Biochemist: How does a small protein grip a surface that mixes greasy side chains, charges of both signs and exposed backbone? That is the problem posed by this site on a putative gamma-glutamylcyclotransferase from Desulfobulbaceae.

The target sequence is: MDLFTYGTLMSPDIMARVAGCRLASVPARLAGYRRTLVLDEVYPGIVEDEGCVVDGILYLGAPEEAISRLDAFEGEMYDRREVGVTMEGGETRTVMTYVFRPEYRSRLTDIPWDYQRFLASGKERFETGYSGFDKVV

The starting minibinder, of 64 residues, is: GELTAHDRAKLAERFELQLMKRMLAFEVAGRPPTPEELARILREIAAQIEREAQAVLEGRMTLP

This is the structural model for those sequences.
């Protein structure tokens, strides 16, 4: 199963920790969706919004065991659904992604979520050699 | 009804992955959760897992 990611799972290290395996990946874009920060969280959600585009990472060939773990990781605020994404060179592909469920819409903010800002916040705090990932226990 | 050994194992895995997701925020922030924050997180995850377990018992959900 091919999976388009647009949030914290764009990090190959986070994806490998969650999925339990390393997956090949390529850059991709998802048109017609808007990505915003989830209230009081570090991760985003997407909802349909014509005219918007989300840049992300398409992971290729996720096995069923990885999908089961990813479904559990994403949790009840998200549904996995089919979407069309565009890769470099203009090729399009129907793939899966996690879309924010309408019943949880009040949990989405209007604050755009940015992957580089996400990475920079952790890096900025631990510039003196301290890794944010060593506190996951 | 009763949850099978497989169902219990899958629910434990789901708890672990949800906890990993919640701990990511503290990893990024570079600090551990306070005891109050951790207690709240654990209660929230436990409530979700309880709902899933009930759905499994009632045949509304499967854990492949």
């Amino acid at each position: 199963m091919d999976l388009f990611t647009y949030g914290t799972l764009m990090s190959p290290d986070i994806m490998a920790r969650v999925a339990g395996c390393r997956l090949a990946s390529v850059p991709a874009r998802l048109a017609g969706y808007r990505r915003t920060l989830v209230l009081d969280e570090v991760y985003p959600g997407i909802v349909e919004d014509e005219g918007c585009v989300v840049d992300g990472i398409l992971y290729l060939g996720a096995p069923e065991e990885a999908i089961s773990r990813l479904d559990a990781f994403e949790g009840e605020m998200y549904d996995r659904r089919e979407v069309g994404v565009t890769m470099e060179g203009g090729e399009t592909r129907t793939v899966m992604t996690y879309v924010f469920r309408p019943e949880y819409r009040s949990r989405l903010t209007d604050i755009p979520w940015d992957y580089q800002r996400f990475l920079a916040s952790g890096k900025e705090r631990f510039e003196t050699g301290y890794s944010g990932f060593d506190k996951v226990v | 009804g009763e949850l099978t050994a497989h169902d219990r194992a899958k629910l434990a895995e789901r708890f672990e992955l949800q906890l990993m997701k919640r701990m990511l925020a503290f990893e990024v922030a570079g600090r551990p959760p306070t005891p109050e924050e951790l207690a709240r997180i654990l209660r929230e995850i436990a409530a979700q897992i309880e709902r899933e377990a009930q759905a499994v018992l009632e045949g509304r959900m499967t854990l492949p």

Structural biologist: It has to cover the nonpolar parts while finding partners for any polar groups it takes out of water. The starting design makes most of its contacts through its first helix and a few through its second. Every structure and every shift in binding here is a computed prediction, unconfirmed by experiment.

Biochemist: What happens on swapping the binder's lysine 21 to methionine, alanine 25 to tyrosine and alanine 29 to serine?

Structural biologist: All sit in the first helix. Lys21 lies against the target's Tyr43 and Phe73 and holds its Glu74 by a salt bridge and a hydrogen bond to the backbone. Ala25 touches target Val42, and the Ala29 backbone bonds to target Arg125. The variant underperforms in silico and has no reliable pose. Lost polar bonds or crowding by tyrosine could be responsible.

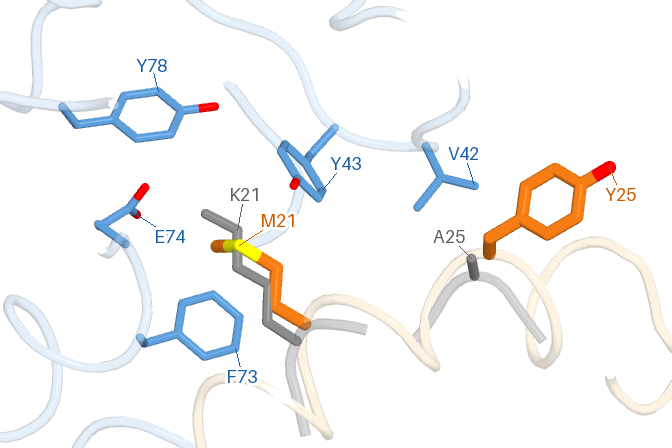
Lysine 21 to methionine and alanine 25 to tyrosine near target Val42, Tyr43, Phe73 and Glu74, with old side chains gray, new ones orange and target residues blue. Dashes in these pictures mark polar contacts in a single prediction; the text counts only contacts that most of the models share.

Biochemist: And methionine 20 to phenylalanine?

Structural biologist: Met20, in the first helix, touches target Val18. This swap outperforms the start in silico, giving us the current lead. The ring reaches target Arg17, Val18 and Phe73, probably covering more nonpolar surface. Nearby contacts rearrange, with target Arg17 trading its salt bridge from binder Glu27 to Glu16.

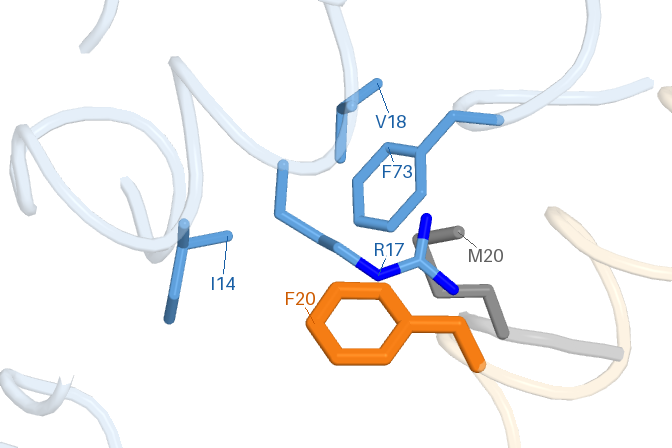
Methionine 20 to phenylalanine beside target Ile14, Arg17, Val18 and Phe73.

Biochemist: What about phenylalanine 20 to aspartate?

Structural biologist: That replaces the ring lying on those three target residues. In silico it underperforms badly, and no dependable pose emerges. A small carboxylate is probably costly to strip of water against so greasy a patch.

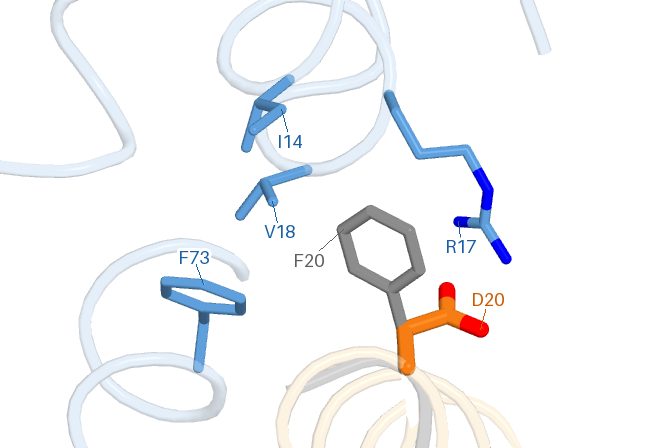
Phenylalanine 20 to aspartate, overlaid on the earlier pose, near target Arg17, Val18 and Phe73.

Biochemist: How about leucine 24 to methionine, proline 35 to glycine and glutamate 52 to asparagine?

Structural biologist: Leu24, in the first helix, touches target Thr8 and Phe133, while the other two sit in the second helix without lasting target contacts. The variant far outperforms the current lead in silico, so all three swaps carry forward. Met24 rests on target Thr8 and Phe73, and binder Lys10 and the Pro64 backbone gain hydrogen bonds to target Ser68. These contacts don't establish which swap matters.

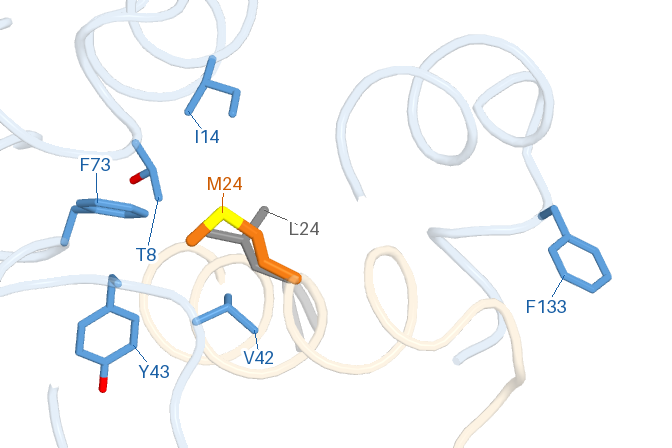
Leucine 24 to methionine near target Thr8, Phe73 and Phe133.

Biochemist: Take glutamate 27 to leucine, glycine 30 to serine and proline 33 to lysine.

Structural biologist: Glu27, late in the first helix, leans on target Phe126. In the following loop, Gly30 grazes target Arg125 and Pro33 has no regular partner. The variant underperforms heavily in silico and cannot be placed with confidence. Glycine and proline often shape turns, so a disturbed loop is as plausible a cause as the lost glutamate.

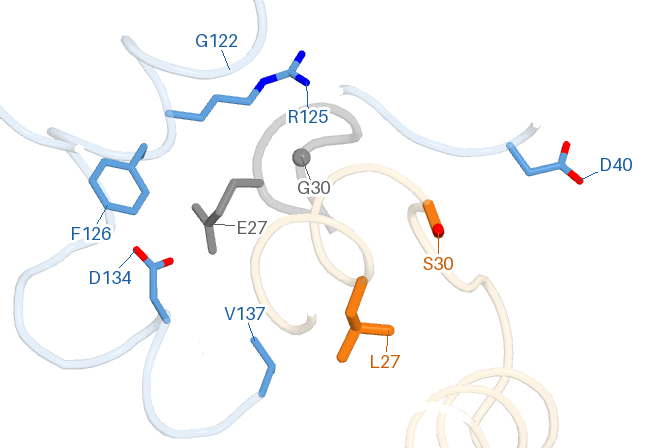
Glutamate 27 to leucine and glycine 30 to serine, overlaid on the earlier pose, near target Arg125 and Phe126.

Biochemist: What of glutamate 13 to histidine, glutamate 27 to threonine and glutamine 48 to tyrosine?

Structural biologist: Glu13, in the first helix, forms a salt bridge with target Arg69. Glu27 meets target Phe126, and Gln48, in the second helix, brushes target Glu76. This set underperforms by a wide margin in silico. Thr27 keeps its contact and Tyr48 lies on target Gly75 and Glu76, but His13 scarcely reaches the arginine and binder Lys10 loses its hydrogen bond. The missing salt bridge is a likely contributor.

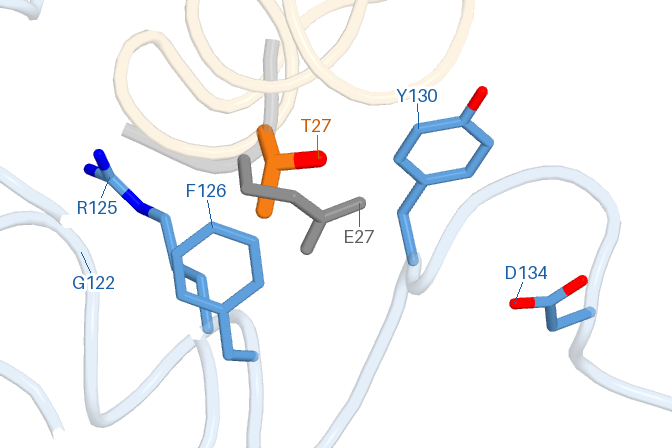
Glutamate 27 to threonine near target Arg125 and Phe126.

Biochemist: And lysine 10 to threonine, valine 28 to glutamine and glutamine 48 to arginine?

Structural biologist: Lys10 bonds to target Ser68, and Gln48 skims target Glu76. Val28 nestles against the target's Val42 and Phe118, its backbone bonding to Arg125. In silico the variant underperforms severely. The pose shifts, Gln28 meets target Trp113, Asp114 and Arg117, and neither Thr10 nor Arg48 holds a contact. Salt bridges from binder Glu16 and Arg22 also vanish. A polar amide may be ill suited to the valine's nonpolar seat.

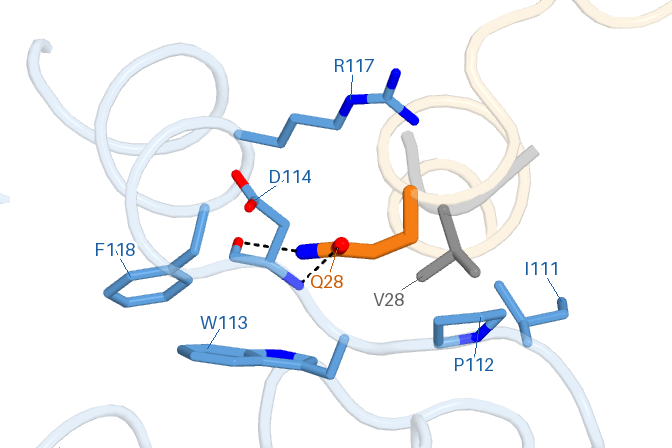
Valine 28 to glutamine, with the old binder overlaid on the new pose, near target Trp113, Asp114, Arg117 and Phe118.

Biochemist: What does proline 32 to isoleucine do?

Structural biologist: Pro32 sits in the loop between the helices, with no persistent target contact. The swap underperforms in silico. Isoleucine finds no partner either, so contacts don't explain it, though proline may help set the loop's shape.

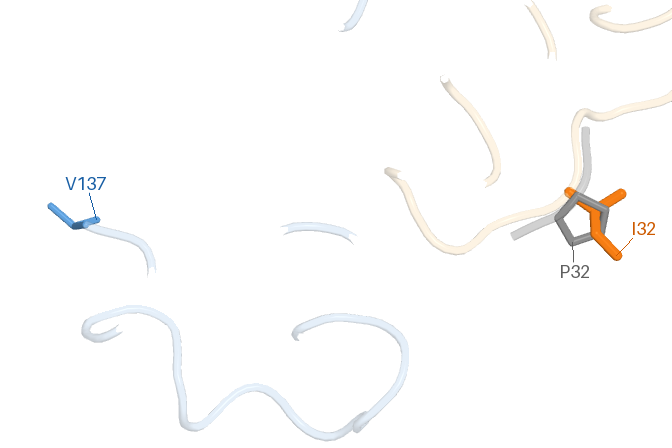
Proline 32 to isoleucine, shown with target Val137.

Biochemist: Consider glutamate 13 to arginine, leucine 17 to isoleucine and arginine 51 to aspartate.

Structural biologist: Glu13 pairs with target Arg69, and Arg51, in the second helix, with target Glu76. Leu17 lies on target Val18, Arg69 and Phe73. Together the swaps greatly underperform in silico. Arg13 now faces a like charge, Asp51 has no partner, and Ile17 trades target Val18 for Ala72. Several polar links elsewhere also go. The charge reversals are the likeliest cause, although neither is isolated.

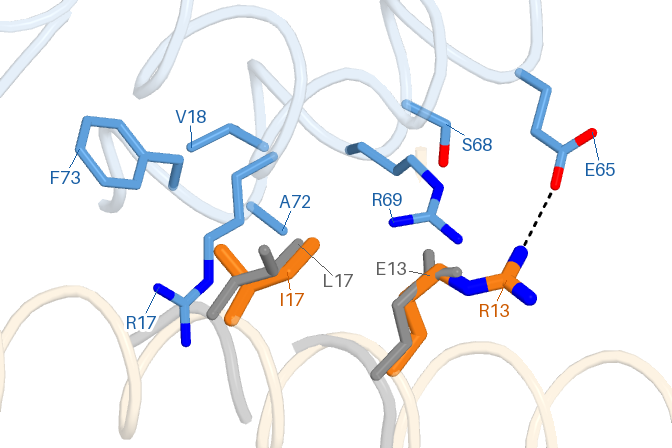
Leucine 17 to isoleucine and glutamate 13 to arginine near target Val18, Arg69, Ala72 and Phe73.

Biochemist: And glutamate 13 to proline alone?

Structural biologist: Glu13 both rests against target Arg69 and balances its charge. The variant underperforms sharply in silico. Pro13 makes no lasting contact, and binder Lys10 and Pro64 let go of target Ser68. Proline lacks the backbone hydrogen that helices use, so distortion may compound the lost charge.

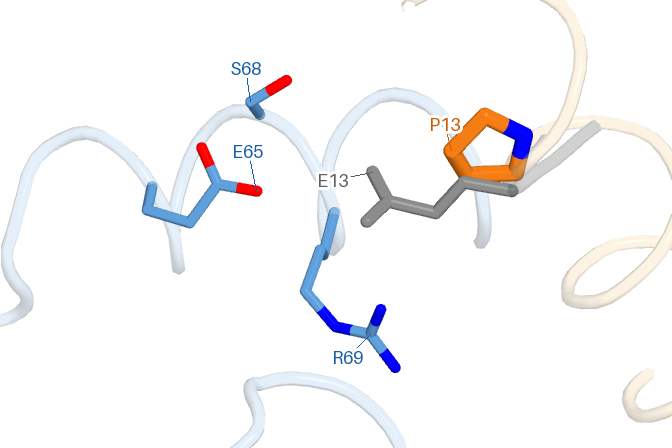
Glutamate 13 to proline near target Glu65, Ser68 and Arg69.

Biochemist: How does glutamine 18 to arginine fare?

Structural biologist: From the first helix, Gln18 hydrogen-bonds to the backbone of target Ala72 and Phe73. Arginine underperforms in silico. It keeps only the bond to Ala72, and binder Lys21 also loses its bond to target Phe73. The compact amide seems to fit this stretch of backbone better than a long cation.

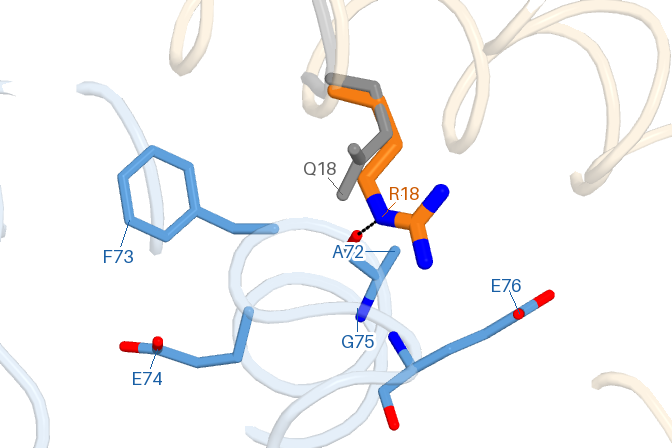
Glutamine 18 to arginine near target Ala72, Phe73 and Glu74.

Biochemist: What if glutamine 18 to arginine comes with glutamate 16 to arginine and methionine 24 to leucine?

Structural biologist: Gln18 has those backbone bonds, Glu16 pairs with target Arg17, and Met24 touches target Thr8 and Phe73. This combination underperforms steeply in silico. The same bonds to Phe73 disappear, Leu24 touches only Thr8, and Arg16 has no partner. Since Arg18 alone costs less, reversing the charge at binder position 16 plausibly adds to the damage.

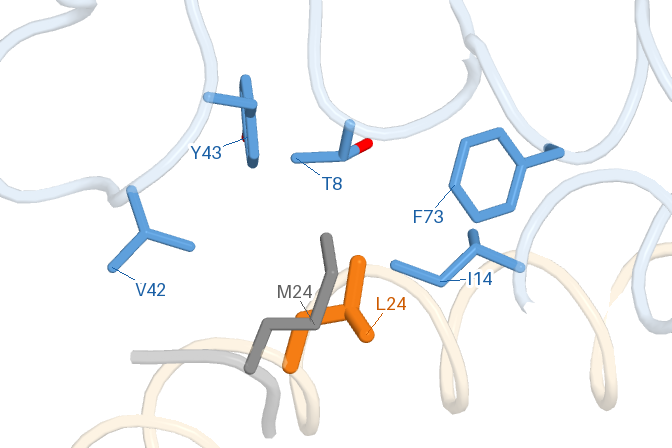
Methionine 24 to leucine near target Thr8, Ile14 and Phe73.

Biochemist: What about leucine 17 to isoleucine, methionine 24 to phenylalanine and proline 64 to aspartate?

Structural biologist: Leu17 and Met24 both touch target Phe73, and Pro64, at the binder's tail, bonds through its backbone to target Ser68. In silico this variant underperforms by a long way. Asp64 hardly reaches the serine and Ile17 again trades target Val18 for Ala72, yet Phe24 spreads over target Thr8, Ile14, Phe73 and Phe126. Wider contact need not mean better fit: the ring may crowd the site, or isoleucine's branching may suit the helix poorly.

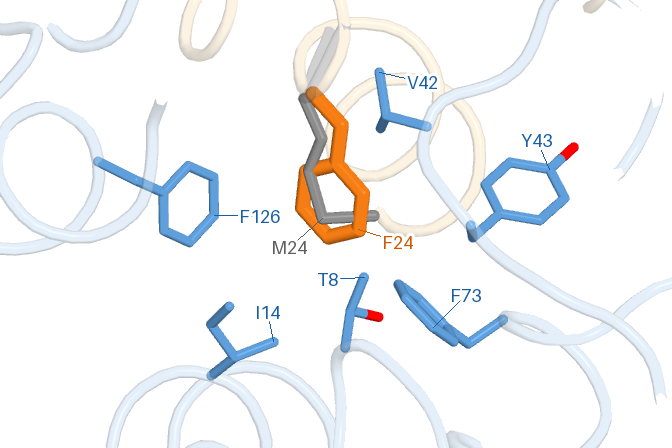
Methionine 24 to phenylalanine among target Thr8, Ile14, Phe73 and Phe126.

Biochemist: And lysine 21 to glutamine?

Structural biologist: In the current lead, Lys21 lies along the target's Tyr43 and Phe73 and bonds to the backbone of Phe73 and Glu74. Glutamine underperforms drastically in silico, leaving no trustworthy pose. Being shorter and neutral, it probably cannot replace an ammonium group reaching toward backbone carbonyls.

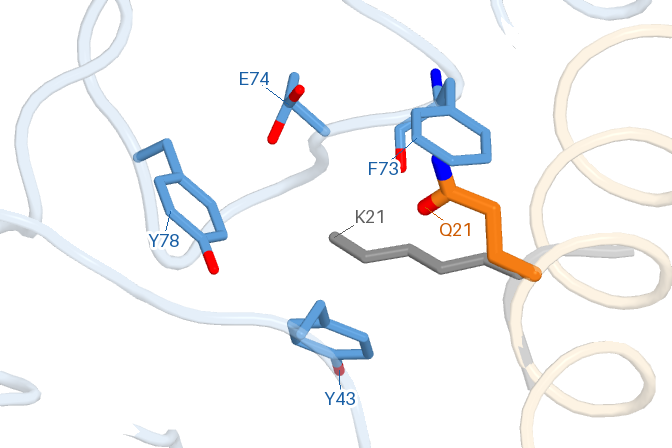
Lysine 21 to glutamine, overlaid on the earlier pose, near target Tyr43, Phe73, Glu74 and Tyr78.

Biochemist: What about lysine 21 to isoleucine?

Structural biologist: The same aromatic contacts and backbone bonds are involved. This too underperforms greatly in silico, with the pose unresolved. Isoleucine's side chain donates no hydrogen bonds, which suggests that hydrocarbon alone is not enough here.

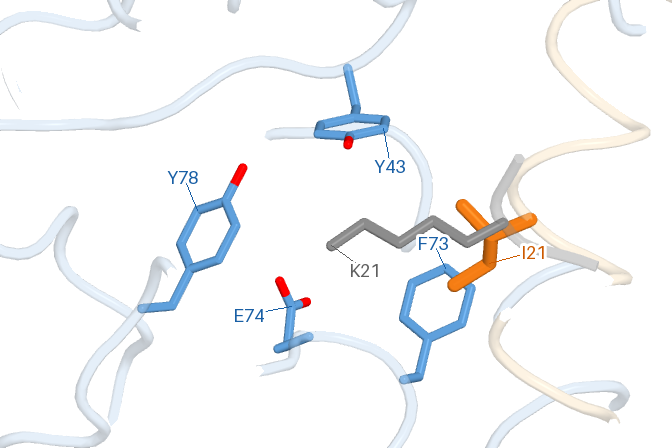
Lysine 21 to isoleucine, overlaid on the earlier pose, near target Tyr43, Phe73, Glu74 and Tyr78.

Biochemist: What comes of returning phenylalanine 20 to methionine?

Structural biologist: Phe20 covers target Arg17, Val18 and Phe73. The reversal strongly underperforms in silico. Methionine touches only Arg17, and binder Glu16 loses its salt bridge to that residue. The ring may both fill the patch and position the arginine for pairing.

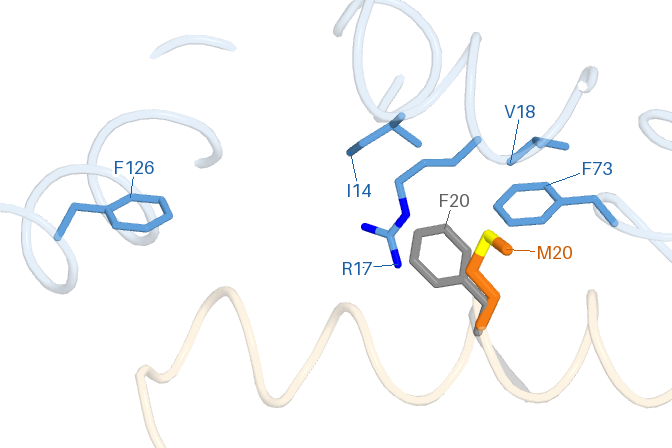
Phenylalanine 20 to methionine near target Arg17, Val18 and Phe73.

Biochemist: And glutamine 18 to lysine, methionine 24 to leucine and asparagine 52 to aspartate?

Structural biologist: Gln18 bonds to target Ala72 and Phe73, Met24 touches target Thr8 and Phe73, and Asn52 has no steady partner. In silico the variant underperforms heavily. Leu24 keeps methionine's contacts and Asp52 stays free, but Lys18 bonds only to Ala72. Despite some new packing elsewhere, binder Lys10, Lys21 and Arg22 lose polar links. A cation at position 18 may again be unsettling its neighbours.

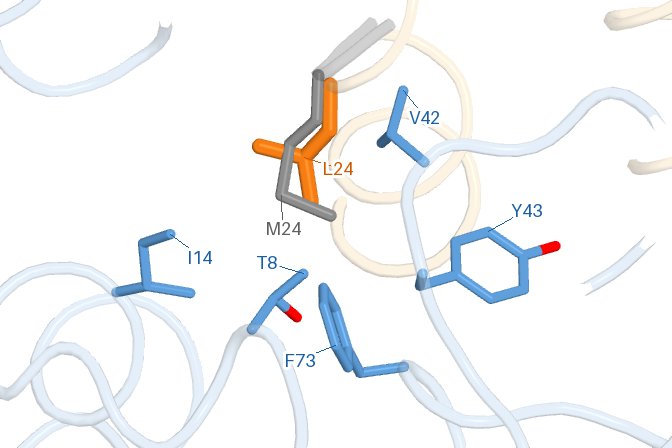
Methionine 24 to leucine beside target Thr8, Tyr43 and Phe73.

Biochemist: What does methionine 24 to leucine do by itself?

Structural biologist: Met24 rests on target Thr8 and Phe73. The variant roughly matches the current lead in silico, so methionine stays. Leu24 touches only Thr8, apparently at little cost. The earlier large gain may therefore owe more to binder Gly35, Asn52 or the combination, in a way the contacts don't explain.

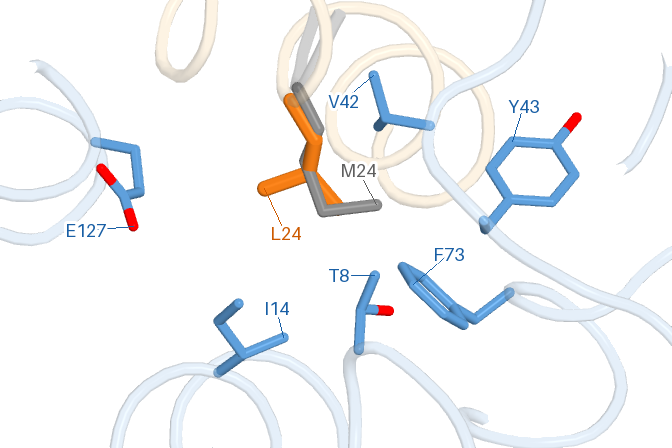
Methionine 24 to leucine near target Thr8, Phe73 and Glu127.

Biochemist: Which design comes out best overall?

Structural biologist: The one carrying Phe20, Met24, Gly35 and Asn52. It far outperforms the start in silico, and its interface is predicted with confidence.

Its sequence is: GELTAHDRAKLAERFELQLFKRMMAFEVAGRPPTGEELARILREIAAQIERNAQAVLEGRMTLP

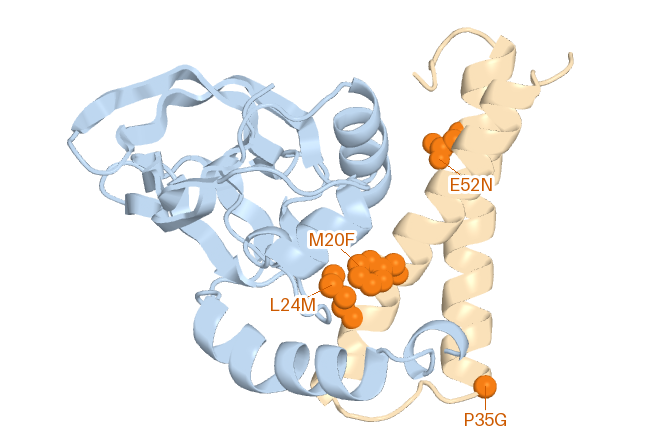
The whole final complex, with the target pale blue, the binder pale orange and side chains that differ from the start as orange spheres.

Biochemist: So what does this target want from a binder?

Structural biologist: The predictions favor a helix that gathers Leu17, Phe20, Lys21 and Met24 around the target's Phe73. Single swaps support an aromatic ring at binder position 20, lysine at 21 and glutamine at 18, the latter two bonding to target backbone. Position 24 accepts methionine or leucine.

Around that core, they favor matched charges: Glu13 with target Arg69, Glu16 with target Arg17, Arg22 with target Glu41, and Arg51 with target Glu76. The case for these, and for nonpolar Val28, rests mostly on combined swaps or modelled contacts. Away from the interface, they favor keeping Pro32, along with Gly35 and Asn52 as a pair. They disfavor aspartate or methionine at 20, glutamine or isoleucine at 21, long cations at 18, proline at 13, and variants that reverse the paired charges.